# Mutations in an antibody Fv modelled against ferredoxin

The target was a ferredoxin from Pseudomonadaceae: MATERVEVILDTQKCQGYGLCLGADDVFELDAAANIAHLKQRFVDIARKGEFEQLVRDCPAAAISLRVVQE

The starting Fv, with each chain numbered sequentially, was: VH: QVQLQESGPGLVKPSETLSLTCTVSGFSIYKRIWHWVRQAPGKGLEWLGVIVFNGRAFYNTPFTSRLTISVDTSKNQFSLKLSSVTAADTAVYYCARFRAGALQHWGQGTLVTVSS VL: EIVLTQSPDFQSVTPKEKVTITCRASQSVYNWLHWYQQKPDQSPKLLIKHASTLESGIPSRFSGSGSGTDFTLTINSLEAEDAATYYCQQSDTRLSTFGQGTKLEIK

Co-folded model of the target and the binder:
Amino acid sequence: MATERVEVILDTQKCQGYGLCLGADDVFELDAAANIAHLKQRFVDIARKGEFEQLVRDCPAAAISLRVVQE
Amino acid sequence: QVQLQESGPGLVKPSETLSLTCTVSGFSIYKRIWHWVRQAPGKGLEWLGVIVFNGRAFYNTPFTSRLTISVDTSKNQFSLKLSSVTAADTAVYYCARFRAGALQHWGQGTLVTVSS
Amino acid sequence: EIVLTQSPDFQSVTPKEKVTITCRASQSVYNWLHWYQQKPDQSPKLLIKHASTLESGIPSRFSGSGSGTDFTLTINSLEAEDAATYYCQQSDTRLSTFGQGTKLEIK
Repeated sequence: MATERVEVILDTQKCQGYGLCLGADDVFELDAAANIAHLKQRFVDIARKGEFEQLVRDCPAAAISLRVVQE
Repeated sequence: QVQLQESGPGLVKPSETLSLTCTVSGFSIYKRIWHWVRQAPGKGLEWLGVIVFNGRAFYNTPFTSRLTISVDTSKNQFSLKLSSVTAADTAVYYCARFRAGALQHWGQGTLVTVSS
Repeated sequence: EIVLTQSPDFQSVTPKEKVTITCRASQSVYNWLHWYQQKPDQSPKLLIKHASTLESGIPSRFSGSGSGTDFTLTINSLEAEDAATYYCQQSDTRLSTFGQGTKLEIK
């Protein structure tokens, strides 16, 4: 039986440093000097899928995407 | 332990500018995002806006011409200014931390009365 | 603008009863809807996020359900301390709205 997780994918070429993704500050951080977000972790529990779908919608640069993966 | 505390004058005259500051303790505002919400006496909650620690802000549509939210990371504070106030702006003002899709931590609130 | 309409506006309730509060959105908010509790003279407290996820430290008698436009908060065995006003919120980080509130009082 596989356990599902969500892979968080951040396109740093699209990122414009809006910073709304910092609602998940355990997953994202924003480099103030470069004004570009970085991932602190790539995978989150499937229970958090709704939280990250909301962040995908909220990013004005459309820099975040998600993929459901099996372990 | 995260604590948020609103402060500012409790009485503001009509047509003047309402100014409030949220001081965050036990936690850094750096690399995070922060909200303002208000509640008129006997009424429901009204979302005002959000600021990112880097100074970018987004405002609820009715307030875009009157509302400014700012941040001072050196003081671990963020602030609200609402210009041209009327009696309709009398409310308890809350600052709040947005985390995991929702407003997880709230300040205690401060009443601001707009009266001549 | 997304309008959230709660029902009822007010309900007088008896301890140990099951209480149901509804929130209807004017357009789909998927599961991006949250519930808050506010006791008199206190700040709101987050109860449930994303329609059905219980916030840490919240009693298991609280539960949430729904998606799209119709959402429900349920208190399965009401306690006296649950007398409060309850708000739903659709959470768009750049533009959020709250329902008008539902006040629960003890009979």

All structures and outcomes described here came from computation, and none was measured experimentally.

## Heavy-chain Ile33Tyr

Benchmarked against the starting design, which served as the parent, the heavy-chain Ile33Tyr variant ranked far lower for predicted binding. Isoleucine had packed against target Leu22, a natural pairing of aliphatic side chains. The tyrosine variant could not be placed reliably on the target, so its contacts were unknown, but the larger, more polar ring may have crowded this surface. Isoleucine was retained.

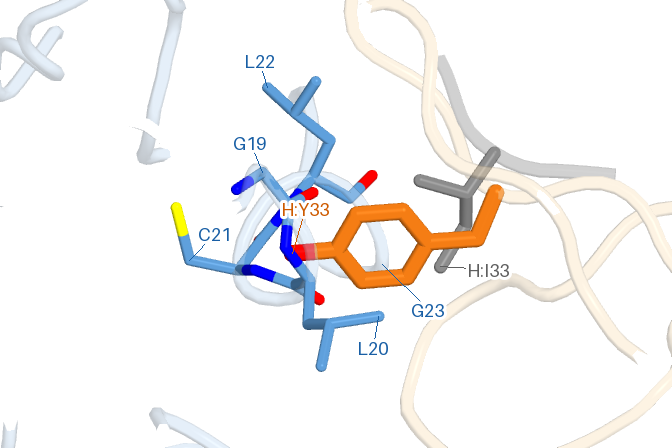
Heavy-chain Ile33Tyr is laid onto the parent's pose beside target Gly19 to Gly23, with the old side chain gray, the new one orange and target residues blue. The close-ups each come from a single predicted structure, whose polar contacts are dashed; the text follows the consensus of the predictions, so the two can differ.

## Light-chain Asp92Asn

With light-chain Asp92Asn, predicted binding weakened. Aspartate had rested against target Arg57 while lying near the like-charged target Asp58. A neutral amide should relieve that repulsion, but it also gives up the attraction to arginine, which may have mattered more. No dependable model of the complex emerged to test this reading, and aspartate stayed.

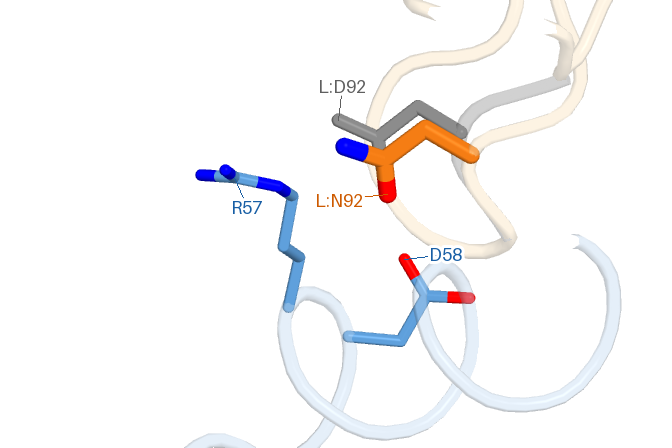
Light-chain Asp92Asn is shown with target Arg57 and Asp58.

## Heavy-chain Ala100His

The binder bearing heavy-chain Ala100His was predicted to engage the target more tightly than the parent did. At this CDR-H3 position, alanine had offered only a main-chain hydrogen bond to the backbone of target Gly23. Histidine preserved that bond, packed against target Glu51 and formed hydrogen bonds with target Arg48 and Glu51. Heavy-chain Ile33 also gained contact with target Gly23. The benefit probably arose because imidazole, which can both donate and accept hydrogen bonds, reached polar partners that a methyl group could not use. This variant became the parent.

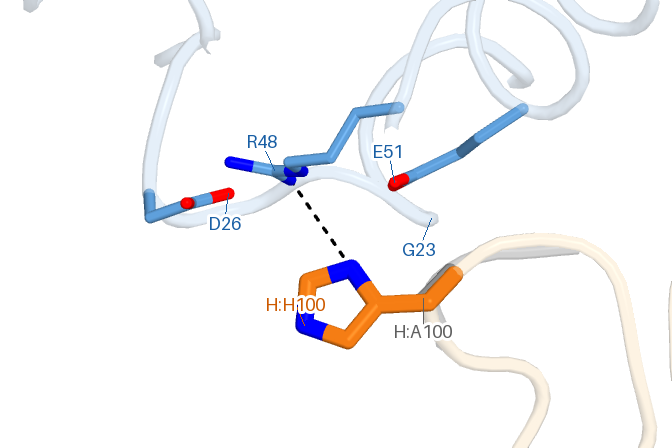
Heavy-chain Ala100His is shown with target Gly23, Asp26, Arg48 and Glu51.

## Heavy-chain Lys31Ile

In terms of predicted binding, heavy-chain Lys31Ile was a step backward from the parent. The CDR-H1 lysine had lain against target Glu29 and formed a salt bridge with it, whereas isoleucine merely grazed target Leu22 and Leu30. Heavy-chain Ile33 traded target Gly23 for Leu20, and light-chain Arg94 lost its packing against target Pro60. Marginal hydrophobic contact apparently did not repay the loss of a charge pair, and lysine was kept.

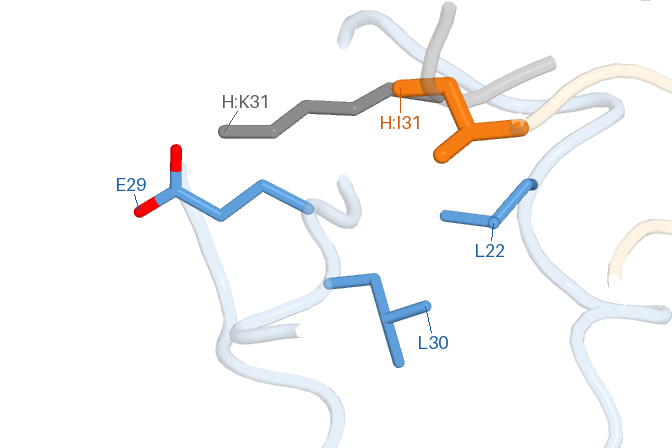
Heavy-chain Lys31Ile is shown with target Leu22, Glu29 and Leu30.

## Heavy-chain Phe98Asn

Modelling suggested that, with heavy-chain Phe98Asn, the binder lost a great deal of affinity. The CDR-H3 phenylalanine had covered target Gly23. Glycine leaves the backbone accessible to a flat ring, and a short, polar asparagine would probably cover it poorly, although the variant yielded no trustworthy pose to inspect. The mutation was dropped.

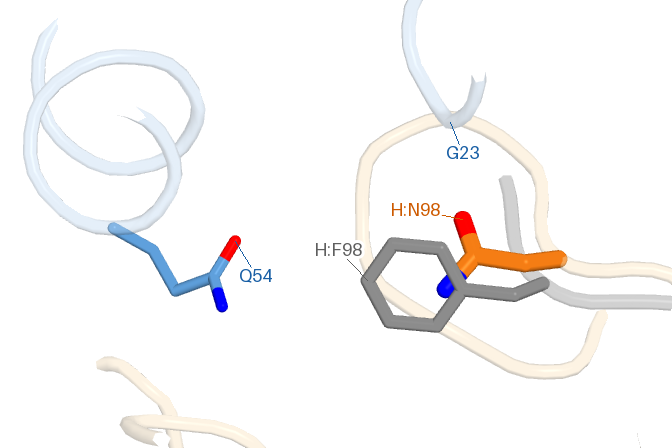
Heavy-chain Phe98Asn is shown with target Gly23 and Gln54.

## Heavy-chain Phe58His

Compared with the parent, the heavy-chain Phe58His variant ranked lower for predicted binding. Phenylalanine in CDR-H2 had packed against target Tyr18 and Leu20. The variant's placement was uncertain, but a smaller, more polar ring plausibly made a poorer partner for those largely hydrophobic side chains. Phenylalanine remained.

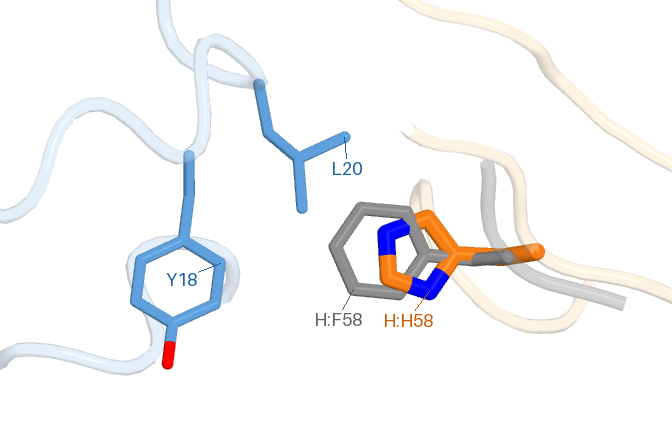
Heavy-chain Phe58His is shown with target Tyr18 and Leu20.

## Light-chain Asn31Leu

With light-chain Asn31Leu, computed binding held about steady. The CDR-L1 asparagine had only brushed target Gly50, and leucine made no consistent contact, although heavy-chain Ile33 picked up target Leu20. The position seemed too peripheral for added hydrophobicity to matter, and the parent was unchanged.

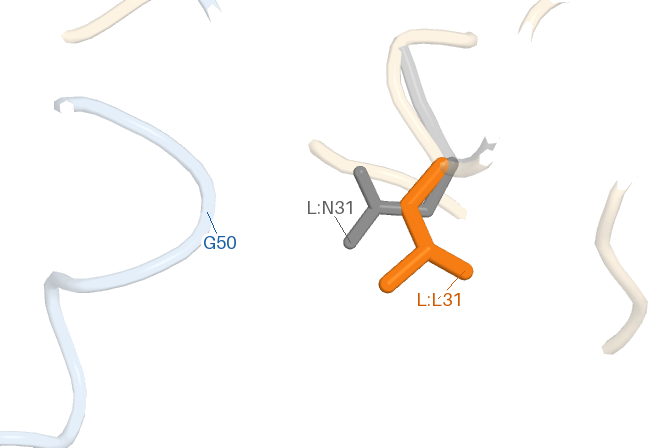
Light-chain Asn31Leu is shown with target Gly50.

## Heavy-chain Val52Phe

The binder bearing heavy-chain Val52Phe was predicted to hold the target far less tightly than the parent did. Valine in CDR-H2 had sat directly against target Gly19. Such a close approach to the backbone probably left no room for a phenyl ring, though the modelling gave no reliable arrangement to confirm a clash. The variant was set aside.

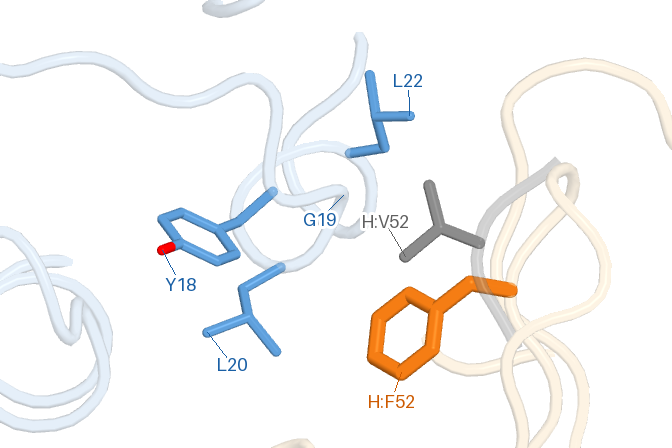
Heavy-chain Val52Phe is shown with target Tyr18, Gly19, Leu20 and Leu22.

## Heavy-chain Lys31Tyr

For predicted binding, heavy-chain Lys31Tyr was a setback relative to the parent. Tyrosine packed against target Leu30 but gave up the salt bridge to target Glu29. Heavy-chain Ile33 and Phe53 also lost contact with target Gly23 and Ala32, respectively. Both uncharged replacements had thus fared worse, suggesting that a positive charge was worth more here than nonpolar surface. Lysine again stayed.

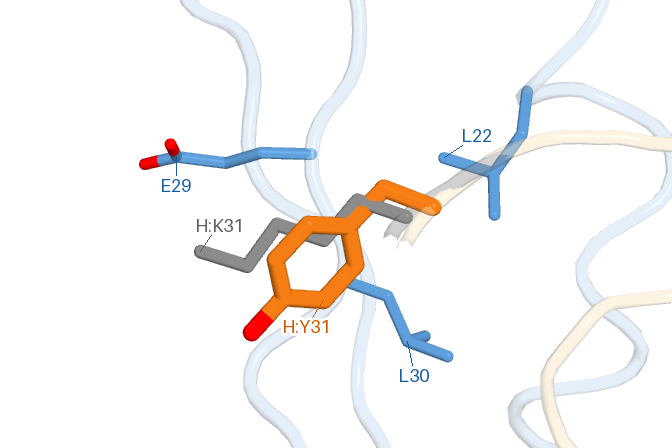
Heavy-chain Lys31Tyr is shown with target Leu22, Glu29 and Leu30.

## Heavy-chain Val52Ala

Modelling indicated that the binder lost affinity with heavy-chain Val52Ala. Alanine still touched target Gly19, and light-chain Asp92 even gained a salt bridge to target Arg57, so the contacts alone did not explain the decline. Taken with the phenylalanine result, it suggested a size preference in which alanine underfilled a space that a ring overfilled. Valine was retained.

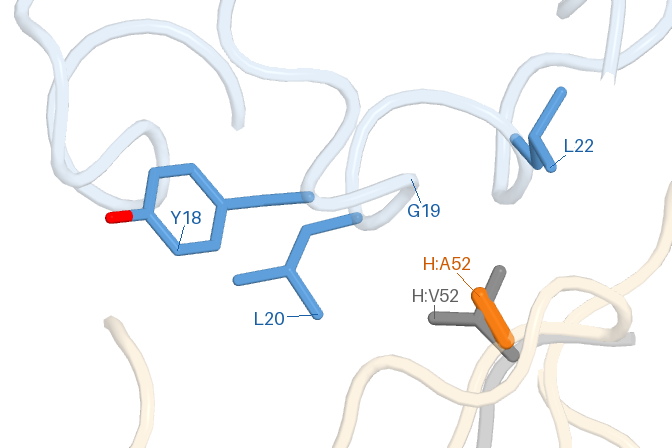
Heavy-chain Val52Ala is shown with target Tyr18, Gly19, Leu20 and Leu22.

## Light-chain Trp32Leu

Benchmarked against the parent, the light-chain Trp32Leu variant ranked higher for predicted binding. The CDR-L1 tryptophan had spread across target Glu53, Gln54 and Arg57, whereas leucine packed only against Gln54. Light-chain Asp92 gained a salt bridge to target Arg57 and no longer lay close to target Asp58, while light-chain Thr93 lost its hydrogen bonds to that same aspartate. Removing the bulky indole may have let the light chain settle against the helix with better charge pairing, outweighing the contacts surrendered. The mutation was carried forward alongside heavy-chain His100.

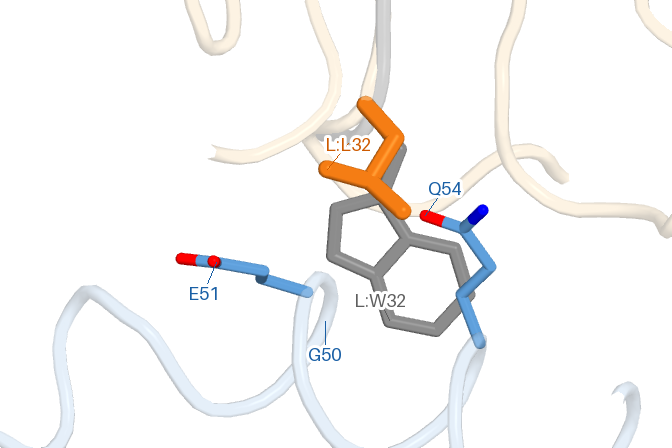
Light-chain Trp32Leu is shown with target Gly50, Glu51 and Gln54, with the old binder laid onto the new pose.

## Light-chain Ser91Tyr

With light-chain Ser91Tyr, predicted binding improved greatly. The CDR-L3 serine had reached target Gln54 only through a main-chain hydrogen bond. Tyrosine instead packed against target Gln54 and Asp58 and formed a hydrogen bond with Asp58. These residues lie about a helical turn apart, a span well suited to a long ring tipped with a hydroxyl.

The changes extended to the heavy chain, where Val52 gained contact with target Leu20 and Phe58 with target Pro60. Heavy-chain Arg32 lost its salt bridge to target Asp25, and heavy-chain Ile33 its contact with target Gly23, but the new interactions apparently more than compensated. This variant became the parent.

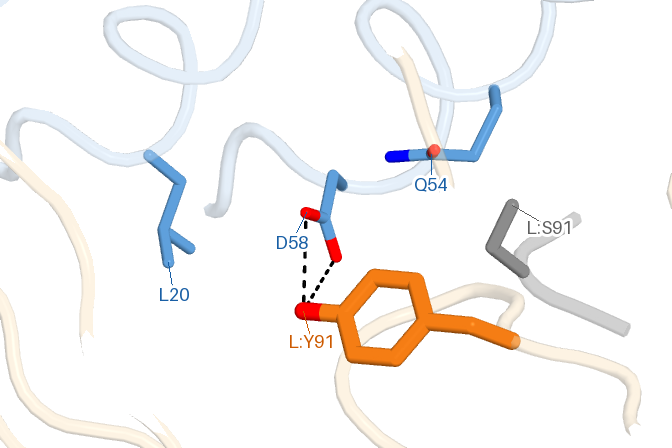
Light-chain Ser91Tyr is shown with target Leu20, Gln54 and Asp58.

## Heavy-chain Phe58Trp

The binder bearing heavy-chain Phe58Trp was expected to engage the target about as tightly as the parent did. Tryptophan maintained the packing against target Tyr18 and Leu20 but not Pro60. Heavy-chain Lys31, Asn54 and Gly101 gained hydrogen bonds to target Leu30, Tyr18 and Gln54, respectively, while heavy-chain Phe98 lost target Gly23 and light-chain Leu32 lost target Gly50. The gains and losses seemed to cancel, and phenylalanine was kept.

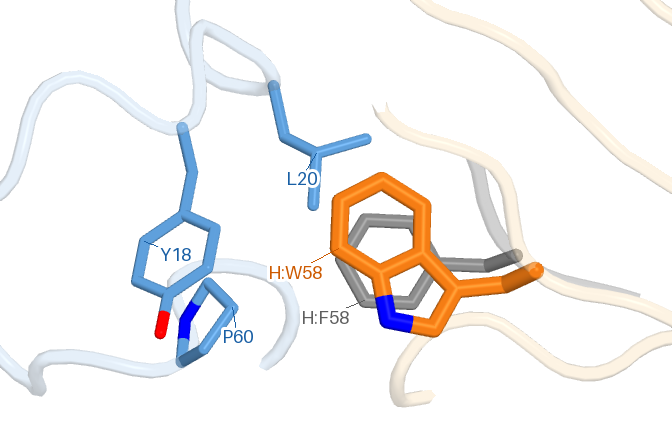
Heavy-chain Phe58Trp is shown with target Tyr18, Leu20 and Pro60.

## Light-chain Tyr30Asp

In terms of predicted binding, light-chain Tyr30Asp was neither a clear gain nor a clear loss. The CDR-L1 tyrosine had leaned against target Arg57, and aspartate replaced that packing with a salt bridge. Light-chain Tyr91 added a main-chain hydrogen bond to target Gln54. Charged groups must shed water to pair, which may explain why the bridge did no better than the ring. Tyrosine stayed.

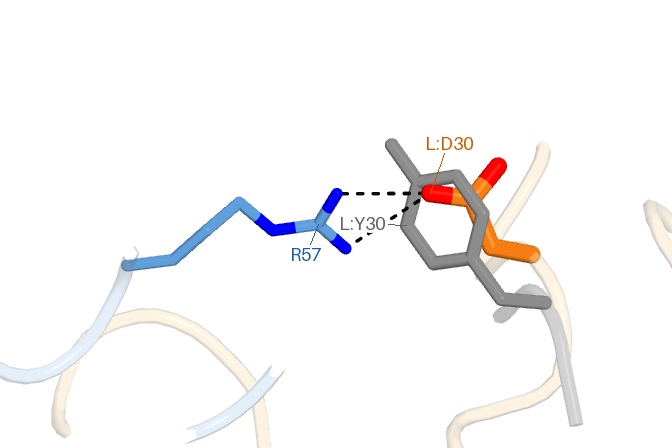
Light-chain Tyr30Asp is shown with target Arg57.

## Heavy-chain Phe58Tyr

Modelling suggested that heavy-chain Phe58Tyr caused a large loss of affinity. Phenylalanine had contacted target Tyr18, Leu20 and Pro60, of which tyrosine kept only Leu20. Heavy-chain Arg32 recovered its salt bridge to target Asp25, and heavy-chain Arg56 gained packing and a hydrogen bond at target Gly17, but these did not make up the difference. As with histidine, a polar group on a single ring appeared to suit this hydrophobic patch poorly. The mutation was not adopted.

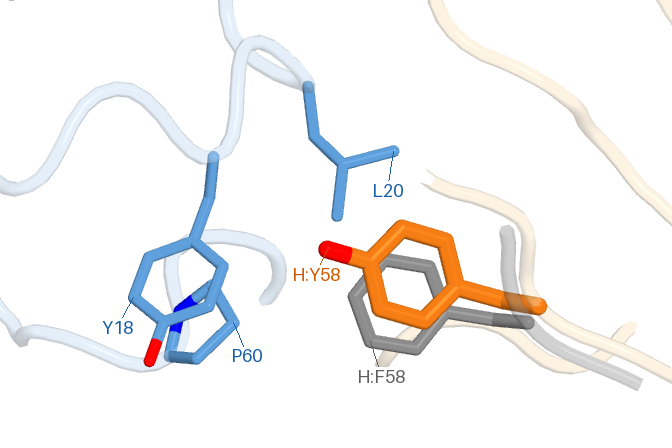
Heavy-chain Phe58Tyr is shown with target Tyr18, Leu20 and Pro60.

## Light-chain His50Leu

Set against the parent, the light-chain His50Leu variant ranked about equally for predicted binding. Both side chains packed against target Glu51 from CDR-L2, suggesting that the contact did not depend on the polarity of imidazole. Histidine was retained.

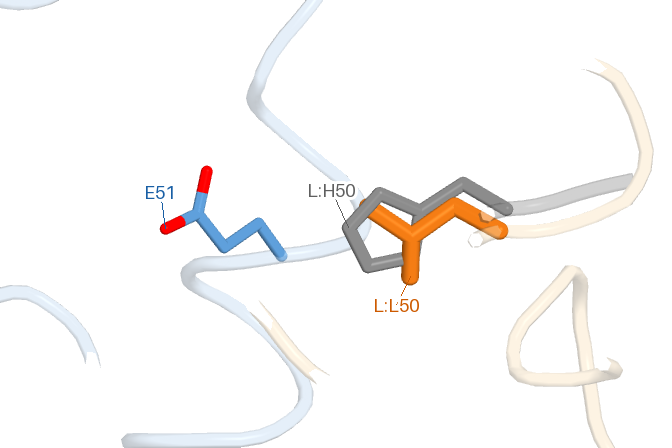
Light-chain His50Leu is shown with target Glu51.

## The final design and what the target favored

The best design combined heavy-chain Ala100His with light-chain Trp32Leu and Ser91Tyr. It ranked far above the starting Fv for predicted binding, and its interface was modelled with confidence.

Its sequence was: VH: QVQLQESGPGLVKPSETLSLTCTVSGFSIYKRIWHWVRQAPGKGLEWLGVIVFNGRAFYNTPFTSRLTISVDTSKNQFSLKLSSVTAADTAVYYCARFRHGALQHWGQGTLVTVSS VL: EIVLTQSPDFQSVTPKEKVTITCRASQSVYNLLHWYQQKPDQSPKLLIKHASTLESGIPSRFSGSGSGTDFTLTINSLEAEDAATYYCQQYDTRLSTFGQGTKLEIK

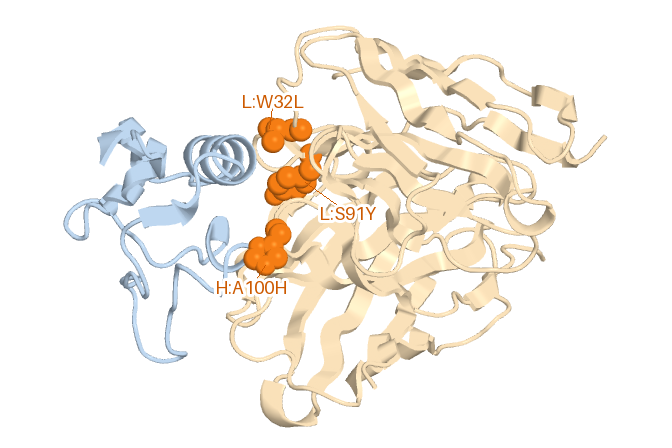
The final complex is shown with the target pale blue, the binder pale orange and the side chains that differ from the start as orange spheres.

Across target Tyr18 to Gly23, the predictions favored closely fitted nonpolar side chains from the heavy chain: branched aliphatic residues at 33 and 52, phenylalanine at 98, and phenylalanine or tryptophan at 58. Several untested heavy-chain residues supported this core. Phe53 packed against target Leu22, Leu30 and Ala32, Asn54 and Arg56 hydrogen-bonded to the target backbone, and Arg97 and Arg99 paired with target Asp25.

Along target Gly50 to Asp58, the predictions favored rings that could both pack and hydrogen-bond, namely heavy-chain His100 at target Glu51 and light-chain Tyr91 at target Asp58. They also preferred leucine to tryptophan at light-chain 32, and an acid at light-chain 92 facing target Arg57. Light-chain Arg94 linked this region to target Leu20 and Pro60, while light-chain positions 30, 31 and 50 each tolerated the replacement tried.

The predictions argued against aromatic bulk at heavy-chain 33 or 52, alanine at 52, histidine or tyrosine at 58, and asparagine at 98. They also disfavored removing the charge from light-chain Asp92 or heavy-chain Lys31, although the lysine's salt bridge was not among the final contacts.